Client: Which surface does this minibinder cover on the Mor transcription activator domain-containing protein from Sphingomonas?

Target: MTRDTARSEQIEDVIHVIGSKNFMKLCEALGGTNVYVPKVISPNNVIRAAIGEKAAGLLSEYFSSTVLRLPKAHTRRQKVIELALSGQMTVAEAALACDYSERRVYQLLAAQKKDDNQLDLFA

Starting binder: SKELEKEVEEKFINRIKNKSEELLKELKENPAESDFIIQKFIKEIAIEIYGRYPDLYQKLLEKTLSYLHDFLLKYGIEFNFTMPEQ

Co-folded model of the target and the binder:
């Protein structure tokens, strides 16, 4: 079993326990990190801060004393496209933040535009 | 083997128990720096595990954090653990 396969199985189990909306919140706050799930969730716990007491309690019940390997909120490709299109930074800044060359980001944006036009056609 | 792996785990955890006593002494001597001291302690242990026991990294780290959580909680000390994935 590869490392990526084991992470995917852990992620599926987490989603079954806390739901996809809470999983998205968890990754928005803690994605790209390894996070320890304690047996006792205190008021200052970072998981509780991210997804609330009820969902954090469910994680503690099913995943206590484990380390969760949380994916970055989006793939590196999706993240760089989102940043570049956000209006909050330049393409050069987005490329640097996501470990792409500026040229590669422009290529991804061009490919994304073609895919969006096809999806718009069917929508 | 399982037997060698278990021996490594037991010896490692015994070292963590001893280091945790030293950690507690340092926390009592430097209460204003508690969070920094705890984070440094965990990060140094994580680096050691990765360098010496890479195949046991997840398991030893989880055992360390589980022990440390229970140990420090007895003294009313809580911590979070997050570490960027390599």
């Amino acid at each position: 079993m590869t490392r990526d396969t084991a992470r995917s199985e852990q992620i599926e189990d987490v989603i079954h326990v806390i739901g996809s909306k809470n999983f998205m919140k968890l990754c928005e706050a803690l994605g790209g990190t390894n996070v320890y799930v304690p047996k006792v969730i205190s008021p200052n716990n970072v998981i509780r801060a991210a997804i609330g007491e009820k969902a954090a309690g469910l994680l503690s019940e099913y995943f206590s004393s484990t380390v969760l390997r949380l994916p970055k909120a989006h793939t590196r490709r999706q993240k760089v496209i989102e940043l570049a299109l956000s209006g909050q930074m330049t393409v050069a800044e987005a490329a640097l933040a996501c470990d792409y060359s500026e040229r590669r980001v422009y290529q991804l944006l061009a490919a994304q535009k073609k895919d969006d036009n096809q999806l718009d056609l069917f929508a | 083997s399982k037997e060698l792996e278990k021996e490594v785990e037991e010896k490692f955890i015994n070292r963590i128990k001893n280091k945790s006593e030293e950690l507690l002494k340092e926390l009592k001597e430097n209460p204003a720096e508690s969070d920094f001291i705890i984070q440094k302690f965990i990060k140094e242990i994580a680096i050691e595990i990765y360098g010496r026991y890479p195949d046991l990294y997840q398991k030893l780290l989880e055992k360390t954090l589980s022990y440390l959580h229970d140990f420090l909680l007895k003294y009313g000390i809580e911590f979070n653990f997050t570490m960027p994935e390599q």

Consultant: It covers the target's strands at G32 to Y36 and around V67, plus neighbouring loops. The binder's third helix lies across them, and its short strand pairs with target N34 and Y36. All structures and outcomes here are computed predictions, untested by experiment.

Client: What does N80L do, in the loop before the binder's strand?

Consultant: It scores far below the start. Binder N80 hydrogen-bonds to target N45 and the backbone of N44 and V46. Leucine's side chain cannot, which may explain why no reliable binding position emerges.

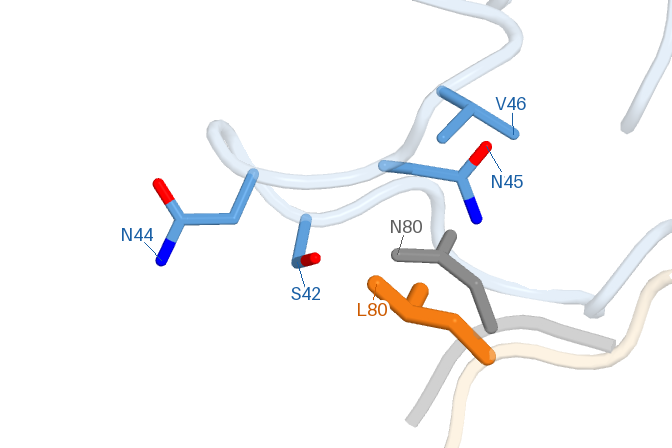
N80L beside target S42, N44, N45 and V46, with the old side chain gray, the new one orange and target residues blue. Here and below, any dashes link polar atoms that lie close in one sampled model; only those that persist from model to model count as bonds in the text.

Client: And E85N, in the binder's tail?

Consultant: That scores above the start and becomes the best design so far. Salt bridges to target R7 and R69 go, while the backbone bond to G32 stays. Asparagine hydrogen-bonds to target N34 and L70 and rests against G32, T33 and R69, so a short amide seems to fit better than a longer acid. Binder L73 also gains contact with target V40.

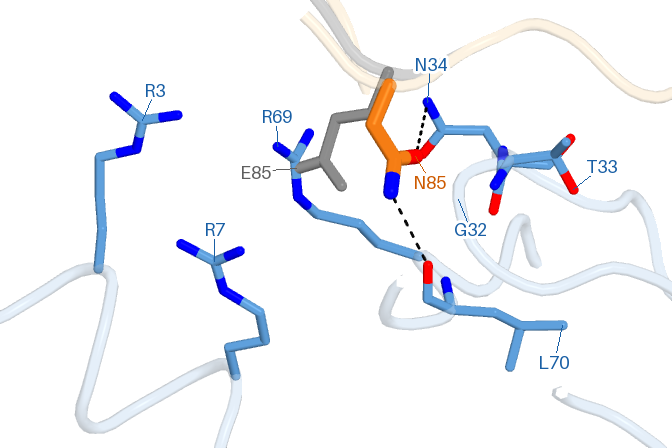
E85N among target R7, G32, T33, N34, R69 and L70.

Client: Keeping N85, what about E62I in the third helix?

Consultant: It scores far below the best design so far, with no dependable placement. Binder E62 lies against target T66 and V67 and hydrogen-bonds to the V67 backbone. Isoleucine has no polar group to replace that bond.

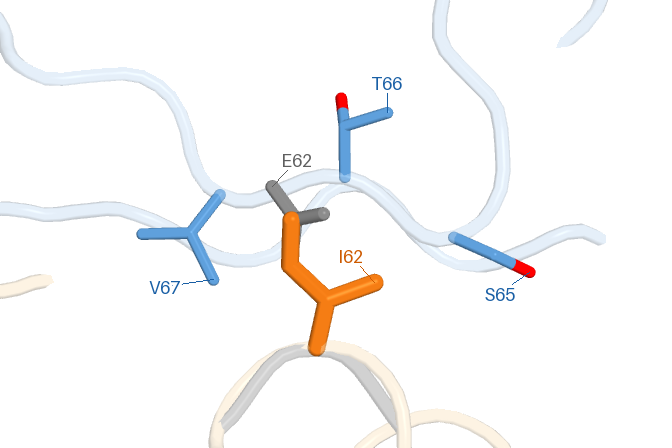
E62I overlaid on the earlier pose, near target S65, T66 and V67.

Client: How does T82E fare, in the binder's strand?

Consultant: This design scores far below the best so far. Binder T82 touches target V35, whereas the glutamate variant's position is uncertain. A charge is probably unwelcome beside that nonpolar side chain.

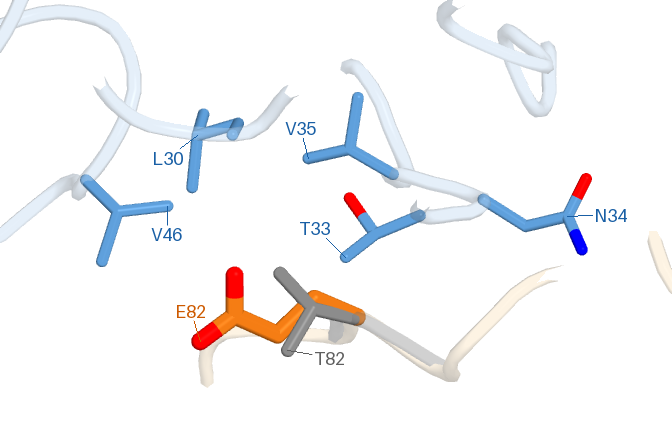
T82E with target L30, T33, V35 and V46.

Client: What about N80K?

Consultant: Lysine scores far below asparagine and leaves the docking unresolved. Its long, charged side chain presumably cannot reproduce the amide's bonds to the target backbone at N44 and V46.

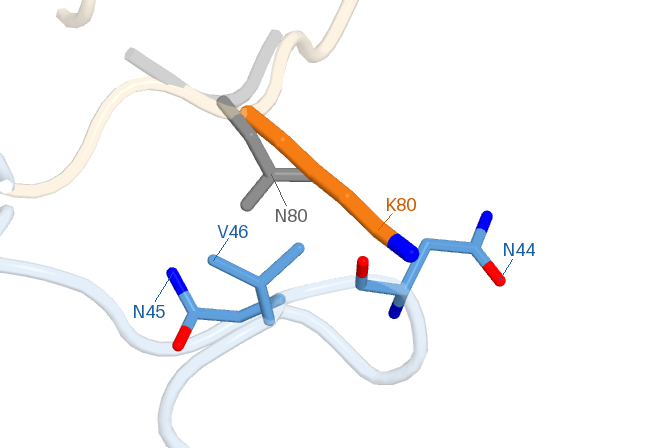
N80K overlaid on the earlier pose, beside target N44, N45 and V46.

Client: And F81P, in the strand?

Consultant: It scores far below the best design so far, without a trustworthy arrangement. Binder F81 leans on target Y36, and their backbones hydrogen-bond. Proline lacks both the aromatic ring and a backbone NH, so packing and strand pairing could both suffer.

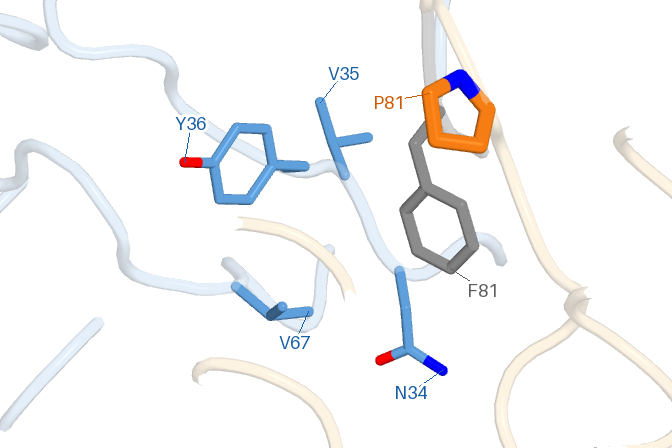
F81P with target N34, V35, Y36 and V67.

Client: What happens with L61N, in the third helix?

Consultant: The result scores far below the best design so far. Binder L61 makes a hydrophobic contact with target V67. Polar asparagine likely covers that valine poorly, and the binder cannot be placed with confidence.

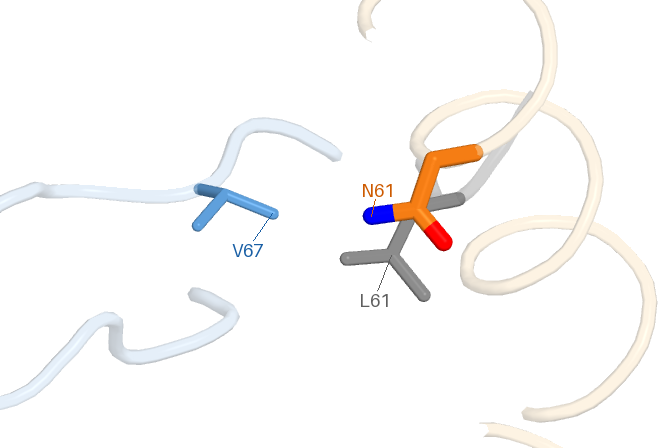
L61N beside target V67.

Client: And the loop mutation E78V?

Consultant: It scores about level, so E78 stays. Valine still touches target S42 but loses the hydrogen bond to it, while binder H69 gains contact with target K39. That bond appears dispensable.

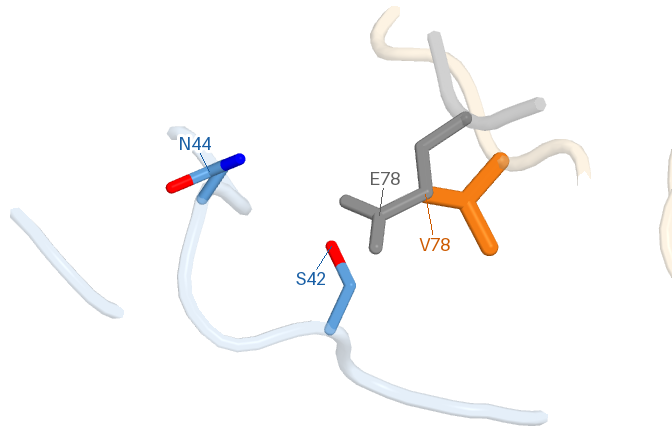
E78V near target S42 and N44.

Client: What does N85S do?

Consultant: Serine scores below asparagine, which is kept. It still bonds to target G32 and touches R69, but loses the bonds to N34 and L70. It may be too short to bridge them.

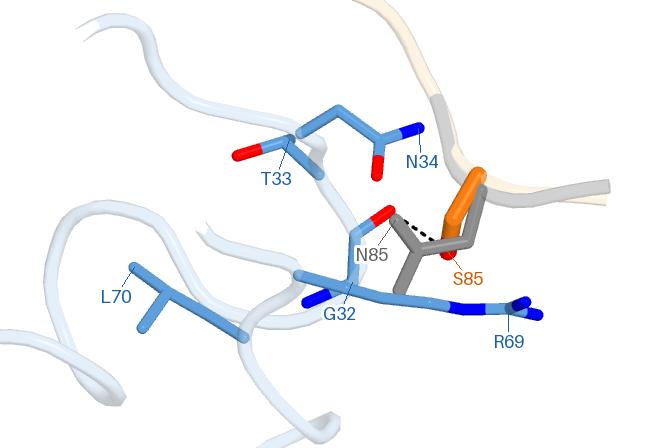
N85S among target G32, T33, N34, R69 and L70.

Client: How about E62H?

Consultant: That scores far below the best design so far, and no clear binding mode remains. Histidine can hydrogen-bond, so polarity alone seems insufficient. Glutamate's reach, shape or charge may be what suits target T66 and V67.

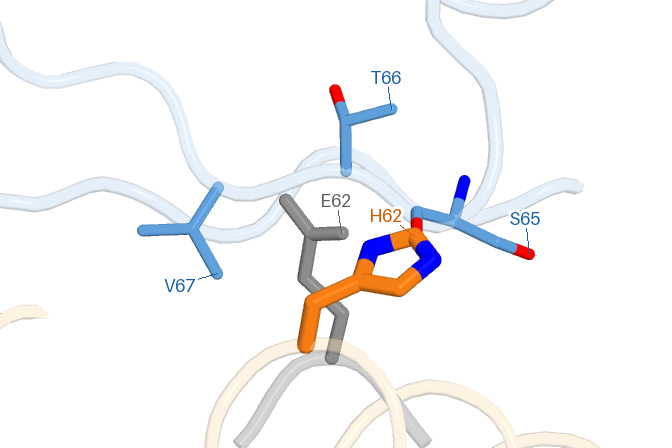
E62H near target S65, T66 and V67.

Client: And T82I?

Consultant: It scores roughly even with the best design so far and is not kept. Isoleucine trades target V35 for T33 and V46. Elsewhere, binder F81 gains contacts while binder L73 and N80 lose some, so the changes may cancel.

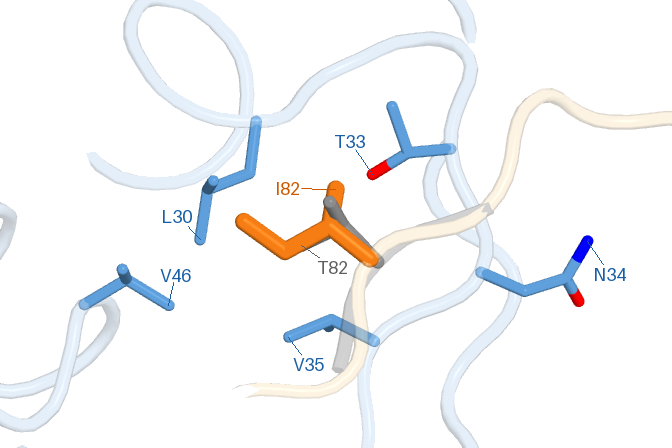
T82I with target L30, T33, V35 and V46.

Client: What comes of F81L?

Consultant: Leucine scores far below phenylalanine, with the complex poorly defined. Unlike proline, it has an ordinary backbone, which suggests that the ring against target Y36 matters in itself.

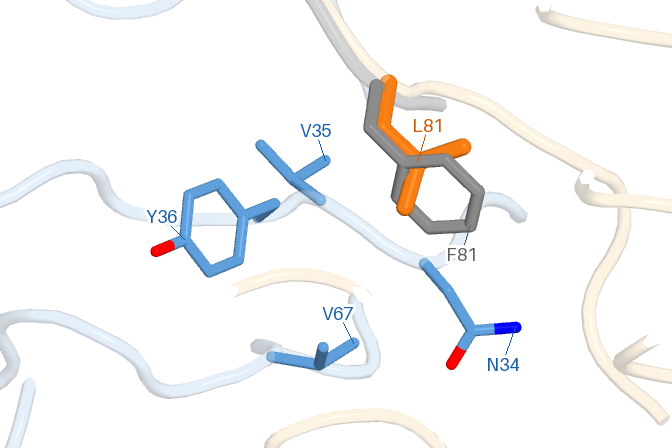
F81L beside target V35, Y36 and V67.

Client: And S66T/F81M together?

Consultant: The pair scores far below the best design so far and yields no reliable placement. Binder S66, in the third helix, only grazes target Y36 and S65. Losing the binder's F81 ring would fit the earlier results, but neither mutation is isolated here.

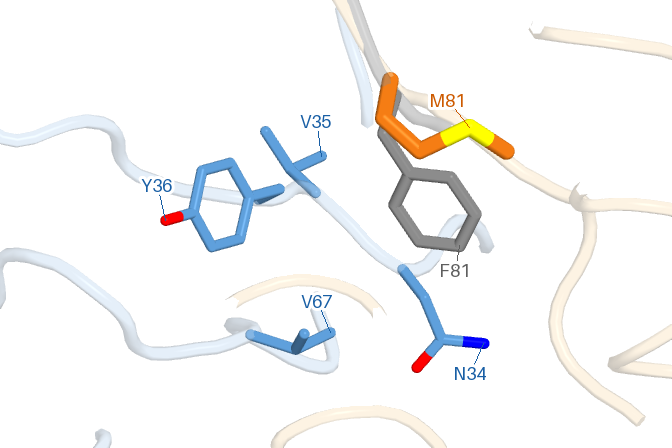
F81M with target N34, V35, Y36 and V67.

Client: What about E78D?

Consultant: It scores above the best design so far and is carried forward. Aspartate keeps the charge and the hydrogen bond to target S42 on a shorter side chain, while binder H69 shifts from target V40 to Y36. These contacts do not clearly explain the gain.

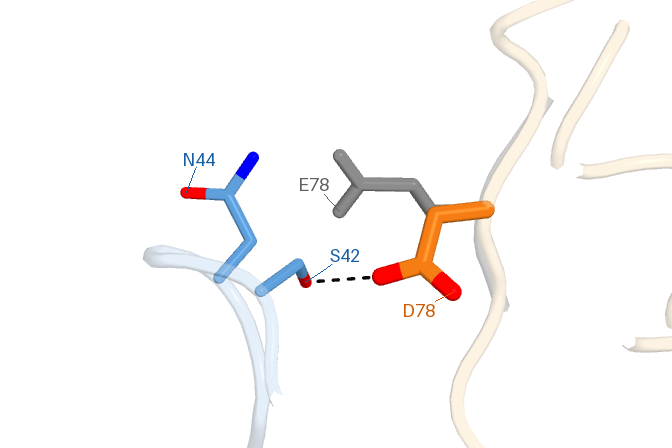
E78D near target S42 and N44.

Client: With N85 and D78 in place, how does I47K/T82V do?

Consultant: This design scores above the best so far, and both mutations stay. Binder position 47, in the second helix, has no consistent target contact before or after. At binder position 82, valine replaces threonine's hydroxyl with a methyl and meets target L30 and T33 instead of V35. That may suit this partly nonpolar patch, but the credit cannot go to either mutation alone.

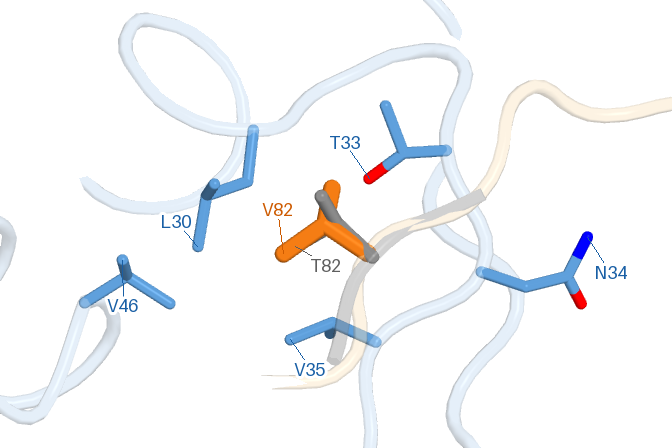
T82V with target L30, T33, V35 and V46.

Client: And N80L on this background?

Consultant: It scores far below the best design so far. Leucine touches target N45 but loses the V46 contact and the backbone bonds to N44 and V46, probably the main cost. Binder V82 gains target V35, while binder L73 loses target V40.

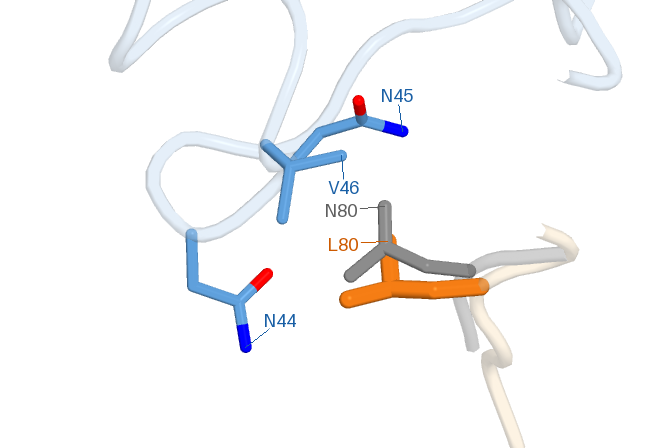
N80L beside target N44, N45 and V46.

Client: Which design is best overall?

Consultant: The one carrying I47K/E78D/T82V/E85N. It scores far above the start, and its interface is predicted with confidence.

Final binder: SKELEKEVEEKFINRIKNKSEELLKELKENPAESDFIIQKFIKEIAKEIYGRYPDLYQKLLEKTLSYLHDFLLKYGIDFNFVMPNQ

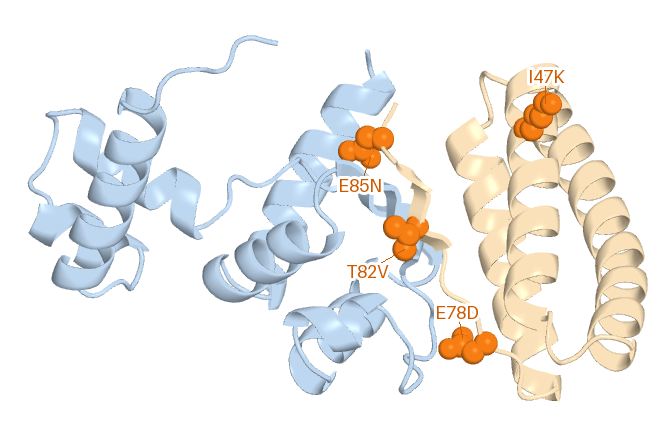
The final complex, with the target pale blue, the binder pale orange and side chains that differ from the start as orange spheres.

Client: So what does this target want from a binder?

Consultant: The predictions favor a short strand whose backbone, at binder F81 and M83, pairs with target Y36 and N34. Along this stretch they favor phenylalanine at 81 and an uncharged, branched residue at 82, with valine's gain seen only alongside I47K. Asparagines at binder 80 and 85 flank the strand and hydrogen-bond to the target backbone. In the helix, they favor hydrophobic L61 and hydrogen-bonding E62 against target V67. Binder position 78 is more tolerant, with aspartate preferred beside target S42.

They disfavor leucine or lysine at binder 80, proline or leucine at 81, glutamate at 82, asparagine at 61, and isoleucine or histidine at 62. Serine at 85 is also disfavored, though less severely.